# Shaping a nanobody against a FimD/PapC C-terminal domain

The target is a FimD/PapC C-terminal domain-containing protein from Klebsiella pneumoniae. The site is a surface of beta strands and neighbouring loops, where hydrophobic side chains mix with polar and charged ones.

Target sequence: KLESLPVRANYAGNIGRRALIQLEMPGDKPVPYGSTVTIKNSANTQANIVSDEGMVYLSGLQDSGELLVLWGQRQDQRCNATYQLLPTQGSLTTSKAICR

Starting nanobody: QVKLQQSGGGLVQPGGSLRLSCAASESIPRNSLLGWYRQAPGNQRELVATIIGERSTNYADSVKGRFTISRDNAKNTVYLQMNNLEPGDTAVYYCNLIRPRRGLEYDEYWGQGTQVTVSS

Predicted complex (target, then binder):
Amino acid sequence: KLESLPVRANYAGNIGRRALIQLEMPGDKPVPYGSTVTIKNSANTQANIVSDEGMVYLSGLQDSGELLVLWGQRQDQRCNATYQLLPTQGSLTTSKAICR
Amino acid sequence: QVKLQQSGGGLVQPGGSLRLSCAASESIPRNSLLGWYRQAPGNQRELVATIIGERSTNYADSVKGRFTISRDNAKNTVYLQMNNLEPGDTAVYYCNLIRPRRGLEYDEYWGQGTQVTVSS
């Protein structure tokens, strides 16, 4: 019943787009649970934690950009991903990104 | 189709606390996005808080430090703990589930709404 109501998001302090992004590494390996994600070149960043199957929610995104993903201090415990968000009518976009 | 059943609202005095609950009719995958939204009369519905898994949370600036979103996977339930309530928090609160599917598709579900009223 409520599924037909218009939904508008008012996100004080958030500038940009919001996305649910699935992060995968080469070889169909999901980015580790608990990894932290940083939006490169963002002035308003909240550290976000990767959940199951590489899923992370991010806000303050541009139409495209880069992410740094870390799950440790060694060079093999990090990766970079490029994201690209399709146009959408809703307040949330879904996307998939390869993290290498 | 997942059904979201909400409970826990009501009337409370300023400074008081309430905990909202939203129980799903089936298990919720950990990669799903759960959220709470609210809508006061005459206003647009606004995001209050979101969670993926157990620790990846986001909050609206207006509620940071006062509200906490959490989930109990064994009970398929998401909660919103609301402390130090103010009259401006008066609204109907809705829980929301976005369940990812294959590719870039997703299913979206809404609860029926729970009234929260903060007044003396």
């Amino acid at each position: 019943k409520l599924e037909s109501l218009p939904v508008r998001a008012n996100y004080a302090g958030n500038i940009g787009r919001r996305a649910l992004i699935q992060l995968e590494m080469p070889g169909d390996k999901p980015v580790p649970y608990g990894s932290t994600v940083t939006i490169k070149n963002s002035a308003n960043t909240q550290a976000n934690i990767v959940s199951d199957e590489g899923m992370v929610y991010l806000s303050g995104l541009q139409d495209s950009g880069e992410l740094l993903v870390l799950w440790g201090q060694r060079q093999d415990q990090r990766c970079n991903a490029t994201y690209q968000l399709l146009p959408t009518q809703g307040s949330l976009t879904t996307s998939k990104a390869i993290c290498r | 189709q997942v059904k979201l059943q909400q409970s826990g609202g009501g009337l409370v005095q300023p400074g008081g606390s309430l905990r909202l609950s939203c129980a799903a009719s089936e298990s919720i995958p950990r990669n799903s996005l759960l959220g709470w939204y609210r809508q006061a009369p005459g206003n647009q519905r606004e995001l209050v808080a979101t969670i993926i898994g157990e620790r990846s949370t986001n909050y609206a600036d207006s509620v940071k430090g006062r509200f906490t979103i959490s989930r109990d996977n064994a009970k398929n339930t998401v909660y919103l703990q609301m402390n130090n309530l103010e009259p401006g928090d008066t609204a109907v609160y809705y829980c929301n589930l976005i369940r990812p599917r294959r590719g870039l598709e997703y299913d979206e579900y809404w609860g029926q709404g729970t009234q929260v009223t903060v007044s003396s």

Numbering is sequential along each chain and follows no antibody scheme. Every structure and every effect on binding here is a computational prediction, not a measurement. Each mutant is built on the best design so far, called the baseline, and compared with it.

## The CDR3 loop

Per the model, Tyr106Phe probably lowers affinity. The substitution removes only a hydroxyl, but neither the starting nanobody nor the mutant docks reliably, so contacts cannot explain the loss.

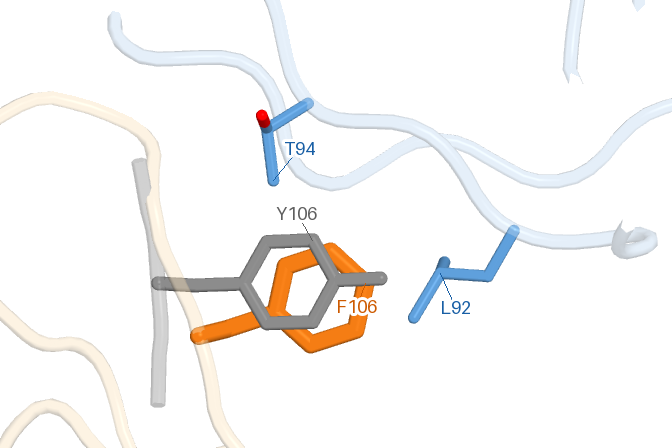
Tyr106Phe near target Leu92 and Thr94, with the old side chain gray, the new one orange and target residues blue. These views use one predicted model apiece and draw its polar contacts as dashes; some don't hold up in repeat predictions, and the text doesn't count them.

Ile98Leu, Leu104Trp and Glu108His versus the baseline: predicted binding favors the baseline. The placement stays uncertain, and the three effects cannot be separated.

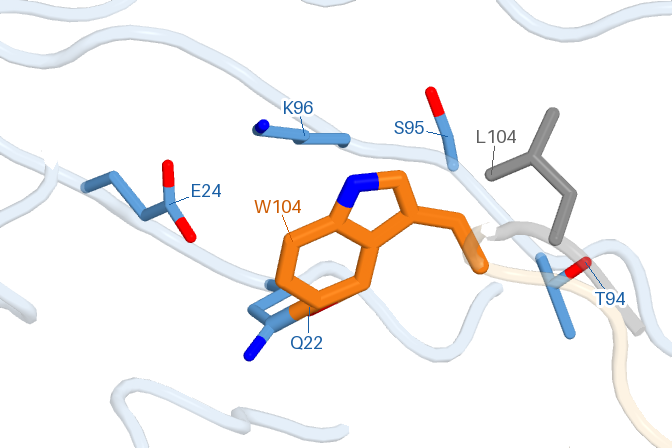
Leu104Trp with target Gln22, Glu24, Thr94, Ser95 and Lys96.

With Tyr106Glu, predicted binding suffers. An acid replaces the aromatic side chain, again with no dependable complex to interpret.

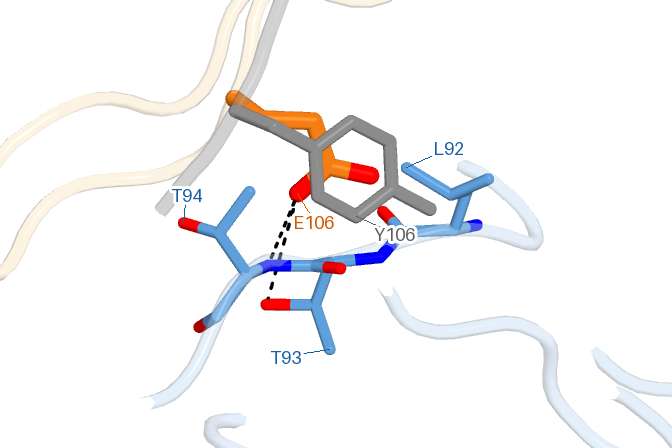
Tyr106Glu near target Leu92, Thr93 and Thr94, with the old binder overlaid on the new pose.

Pro100Phe seems to leave computed affinity about where it was. Docking remains unresolved, and the starting sequence stays the baseline.

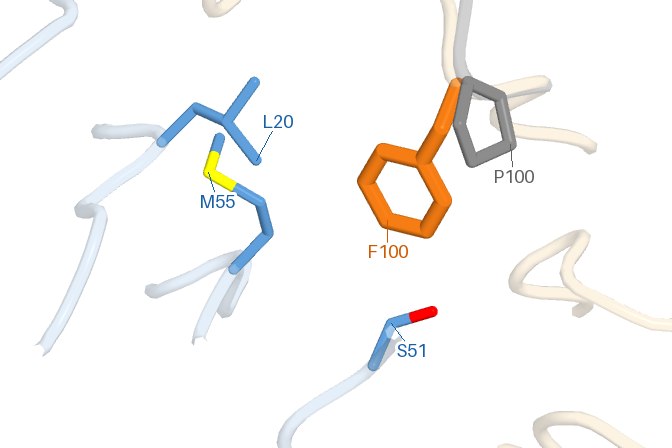
Pro100Phe near target Leu20, Ser51 and Met55, with the old binder overlaid on the new pose.

## CDR2 and its neighbours

The model suggests that Asn58Asp greatly boosts affinity. The nanobody now takes a well-defined position, with its Asp58 hydrogen bonding to target Ser59. A carboxylate is a stronger acceptor than the similarly sized amide, which may help anchor CDR2. This mutant becomes the baseline.

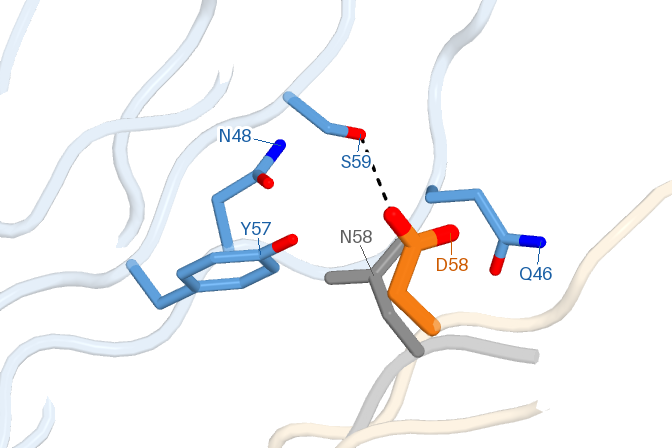
Asn58Asp with target Gln46, Asn48, Tyr57 and Ser59.

Set Arg30Gln and Thr57Ala against the baseline, and the baseline has a large advantage in predicted binding. In CDR1, Arg30 rests against target Tyr33, forms a salt bridge with Asp52 and shares a backbone hydrogen bond with Ser51, whereas binder Thr57 only grazes target Gln46. The mutant has no settled placement. Losing the salt bridge is a plausible cause, though neither substitution is tested alone.

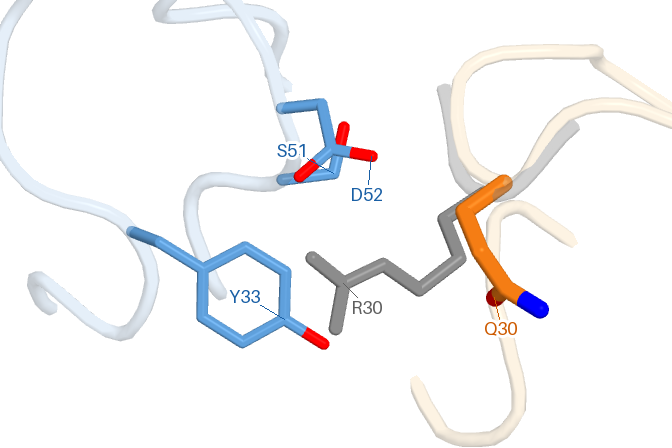
Arg30Gln with target Tyr33, Ser51 and Asp52.

For Ser56Glu with Thr57Ile, modelled binding suffers badly. Binder Ser56 lies against target Ile49 and hydrogen bonds to its backbone. A long, charged glutamate may not fit there, which could explain why the mutant no longer docks convincingly.

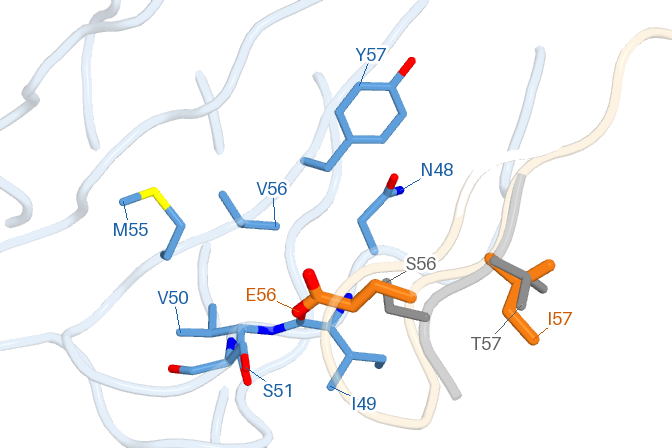
Ser56Glu and Thr57Ile overlaid on the earlier pose, near target Asn48, Ile49, Val50 and Tyr57.

Glu54Asp with Ile98Val appears to enhance predicted affinity, and both carry forward. Binder Glu54 only brushes target Tyr33, while the shorter Asp54 hydrogen bonds to it. In CDR3, Val98 keeps the contact that isoleucine makes with target Leu92. The new bond may be the source of the gain, but the credit belongs to the pair.

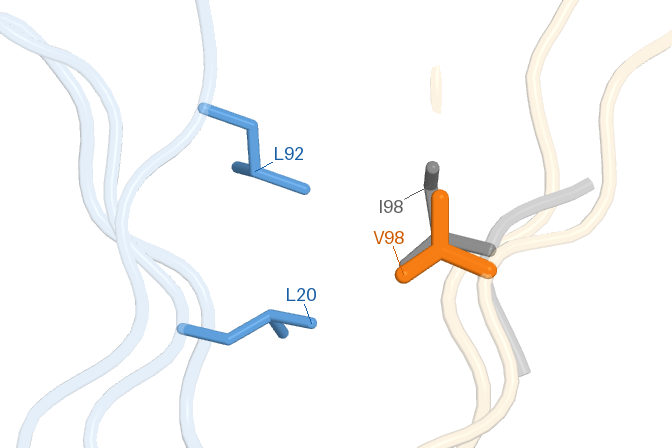
Ile98Val with target Leu20 and Leu92.

## CDR1 and CDR3 along the strands

According to the model, Asn31Tyr with Leu33Tyr probably cuts affinity sharply. Binder Asn31 touches target Asp52 and Met55, and binder Leu33 nestles among target Leu20, Tyr57 and Leu92. The mutant loses its defined position, perhaps because two bulky rings crowd these surfaces.

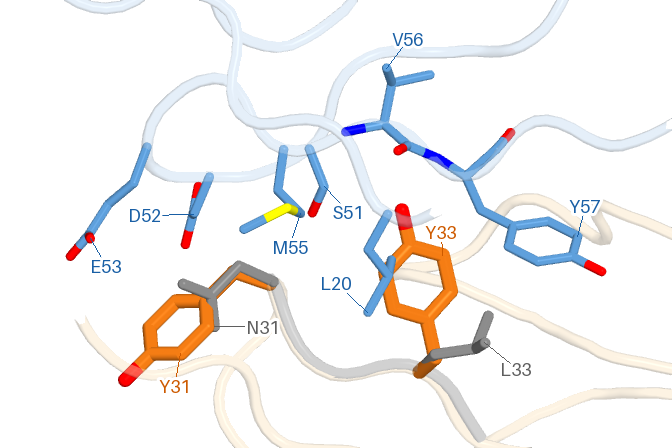
Asn31Tyr and Leu33Tyr overlaid on the earlier pose, near target Leu20, Asp52, Met55 and Tyr57.

Glu105Arg versus the baseline: the predicted advantage goes to the mutant, which is kept. Neither side chain holds a steady contact with the target. Binder Asp61 newly meets target Ala12, but the contacts do not clearly explain why reversing this CDR3 charge helps.

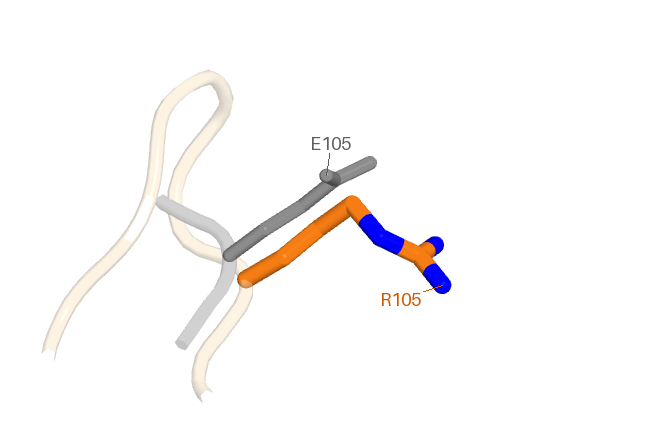
Glu105Arg, with no target residue close enough to draw.

With Leu33Ile, Ser56Trp and Leu104Gln, computed binding falls steeply. In the baseline, Leu104 lies against target Ser95 and makes a backbone hydrogen bond to Thr94. The mutant turns that side chain polar, rebranches the hydrophobic residue at 33 and puts a large ring at 56. Any of these could account for its failure to dock reliably.

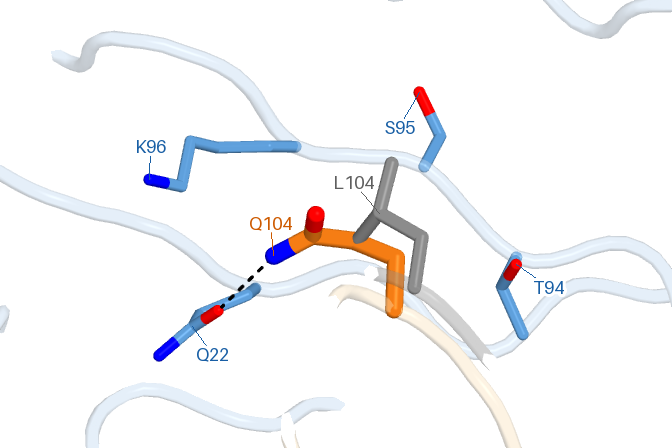
Leu104Gln with target Gln22, Thr94, Ser95 and Lys96.

Leu104Met seems to diminish predicted affinity. Methionine keeps the backbone bond to target Thr94 and extends the packing from Ser95 to Thr94 and Lys96, so the contacts offer no explanation. Its greater flexibility may carry a cost.

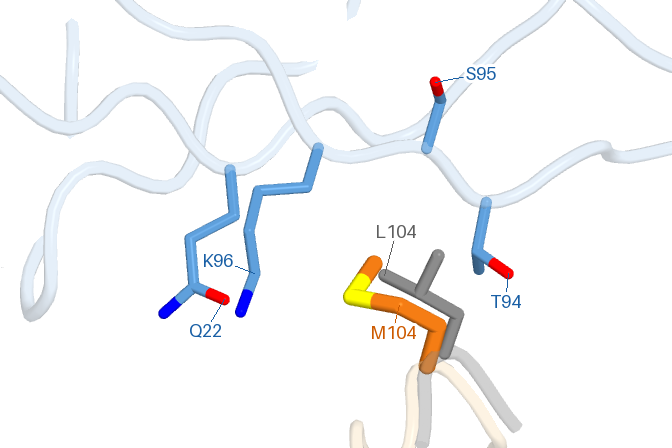
Leu104Met with target Gln22, Thr94, Ser95 and Lys96.

## Around target Ile49, Ser51 and Met55

Per the model, Leu33Val, Gly53Glu and Thr57Ser probably lower affinity by a wide margin. The nanobody shifts, and Glu53 hydrogen bonds to target Tyr33 and Ser51, where glycine only skims Ser51. However, Val33 loses target Leu20 and Leu92, Ser57 loses a backbone bond to target Gln46, and binder Arg30 and Asn31 no longer press against target Asp52. The new contacts apparently cannot repay these losses.

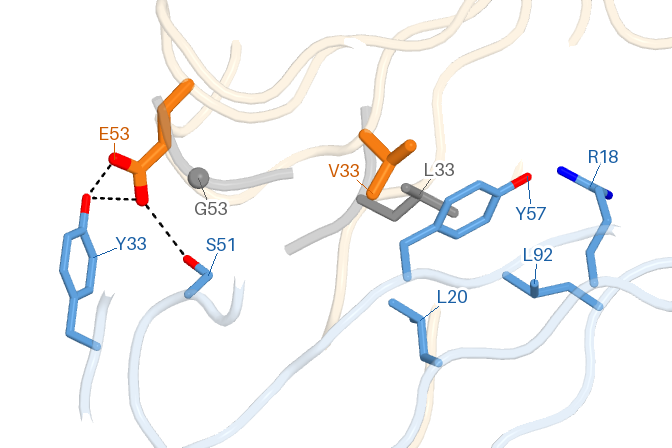
Leu33Val and Gly53Glu with target Leu20, Tyr33, Ser51, Tyr57 and Leu92.

Asn31Ile, Ser32Asp and Ser56Gly against the baseline: modelled binding favors the mutant, and all three are kept. Ile31 retains target Met55 and trades Asp52 for Glu53, while position 32 has no lasting contact before or after. Gly56 gives up the hydrogen bond to target Ile49, and a few other contacts lapse, but binder Arg55 now meets Ile49 and binder Asp58 meets target Tyr57. A hydrophobic partner for Met55 and a more pliable CDR2 may both contribute.

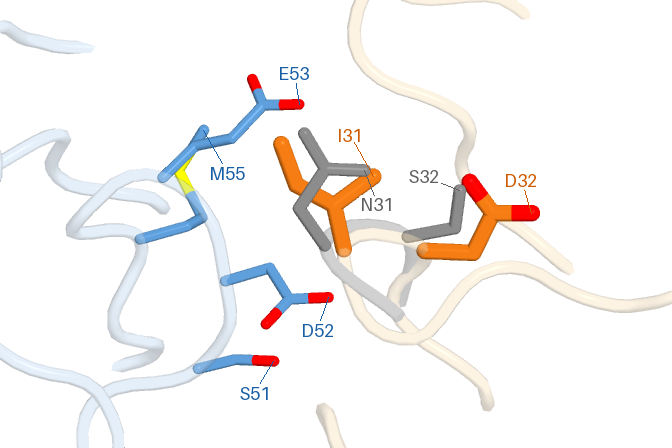
Asn31Ile and Ser32Asp with target Ser51, Asp52, Glu53 and Met55.

As for Ile52Leu, predicted binding is essentially unaffected, so isoleucine stays. Leucine keeps target Ser51 and Met55 and also reaches Leu20, Val56 and Tyr57. Touching more residues need not make a better interface.

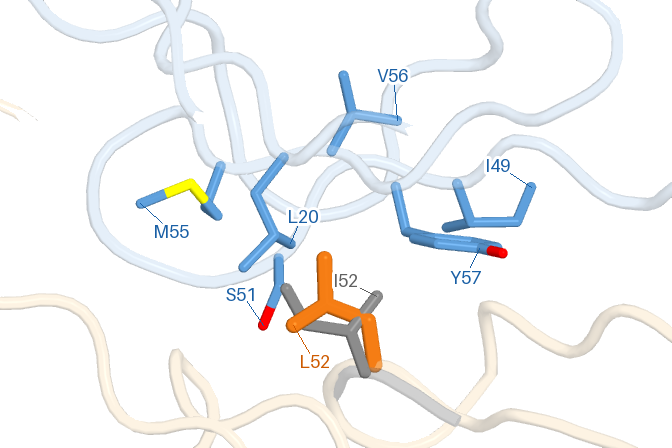
Ile52Leu with target Leu20, Ser51, Met55, Val56 and Tyr57.

## Across the three loops

Gly53Phe, Thr57Met and Tyr106Arg seem to diminish computed affinity severely. Like tyrosine, Arg106 touches target Leu92 and bonds to its backbone. Phe53 gains packing against target Tyr33, Ile49 and Ser51, while Met57 stays peripheral. But the nanobody shifts, and its Arg30 loses the bond to Ser51 and its packing with Tyr33 and Asp52. The new ring may be displacing that arginine.

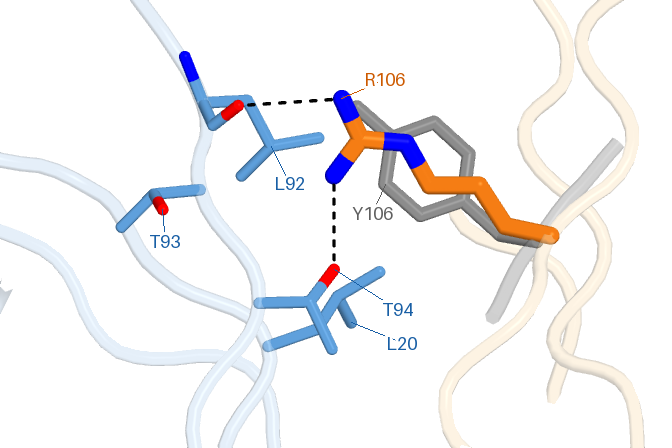
Tyr106Arg near target Leu20, Leu92, Thr93 and Thr94, with the old binder overlaid on the new pose.

The model indicates that Leu33Pro, Asp54Asn and Tyr106Asn probably weaken affinity greatly. No reliable complex remains. The substitutions remove the leucine facing the target's hydrophobic patch, neutralize the partner of target Tyr33 and strip away the ring lying against target Leu92 and Thr94. Their separate costs are unknown.

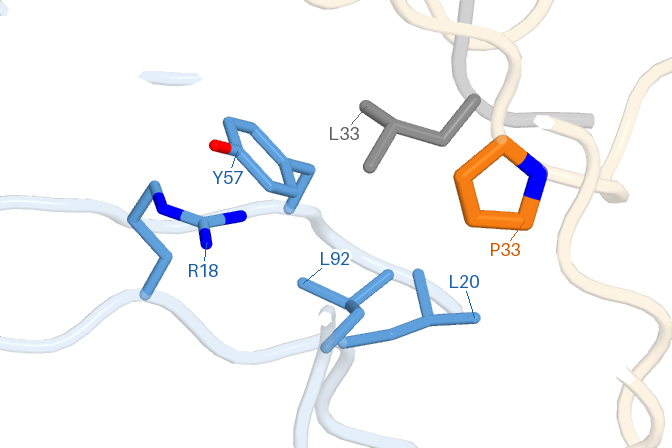
Leu33Pro with target Arg18, Leu20, Tyr57 and Leu92.

Ile31Phe, Gly56Phe and Leu104Thr versus the baseline: predicted binding strongly favors the baseline. The mutant's placement is uncertain. The rings may be too large beside target Met55 and Ile49, and threonine offers less nonpolar surface to target Thr94 and Ser95.

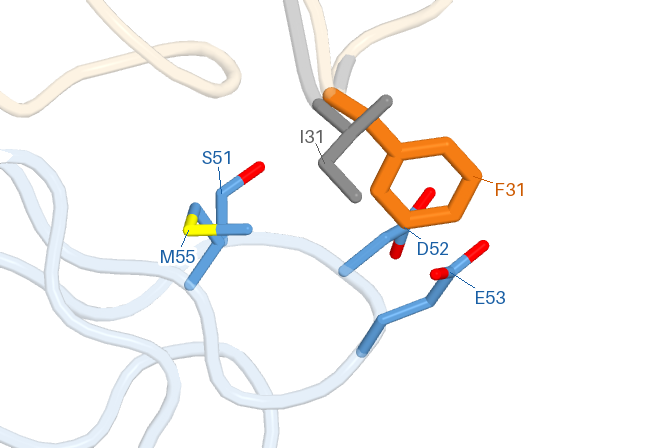
Ile31Phe overlaid on the earlier pose, near target Ser51, Asp52, Glu53 and Met55.

## The whole interface

The best design carries Asn31Ile, Ser32Asp, Glu54Asp, Ser56Gly, Asn58Asp, Ile98Val and Glu105Arg. Its interface is confidently modelled, and it is predicted to bind far better than the starting nanobody.

Final sequence: QVKLQQSGGGLVQPGGSLRLSCAASESIPRIDLLGWYRQAPGNQRELVATIIGDRGTDYADSVKGRFTISRDNAKNTVYLQMNNLEPGDTAVYYCNLVRPRRGLRYDEYWGQGTQVTVSS

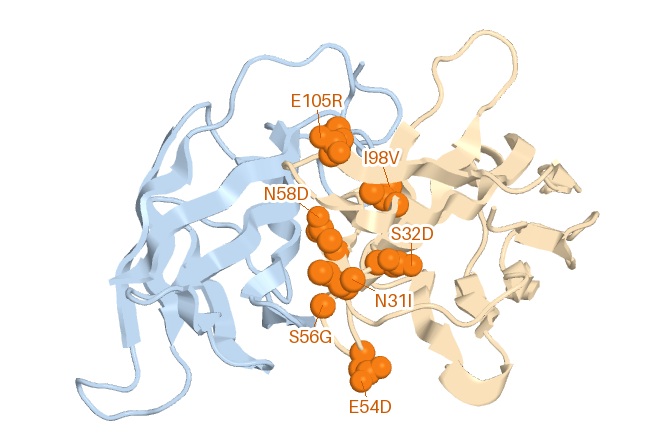
The final complex, with the target pale blue, the binder pale orange and the substituted side chains as orange spheres.

The predictions favor a binder that covers the target's hydrophobic surface with medium-sized aliphatic side chains: Leu33 against target Leu20, Tyr57 and Leu92, Val98 beside Leu92, and Ile31 and Ile52 against target Met55. Leucine serves about as well at 52. In CDR3, they prefer Leu104 and Tyr106 along the target stretch from Leu92 to Ser95.

Around that core, they favor specific polar partners. The clearest is binder Asp58 facing target Ser59, supported by Asp54 facing target Tyr33 and Arg30 paired with target Asp52. Framework Tyr37 adds a hydrogen bond to target Arg18, and arginine is preferred over glutamate at binder position 105 despite having no steady contact.

The predictions argue against aromatic rings at binder position 31, large side chains at 53 and 56, and replacing Arg30 or Leu33, although each of these warnings comes from mutants with several substitutions.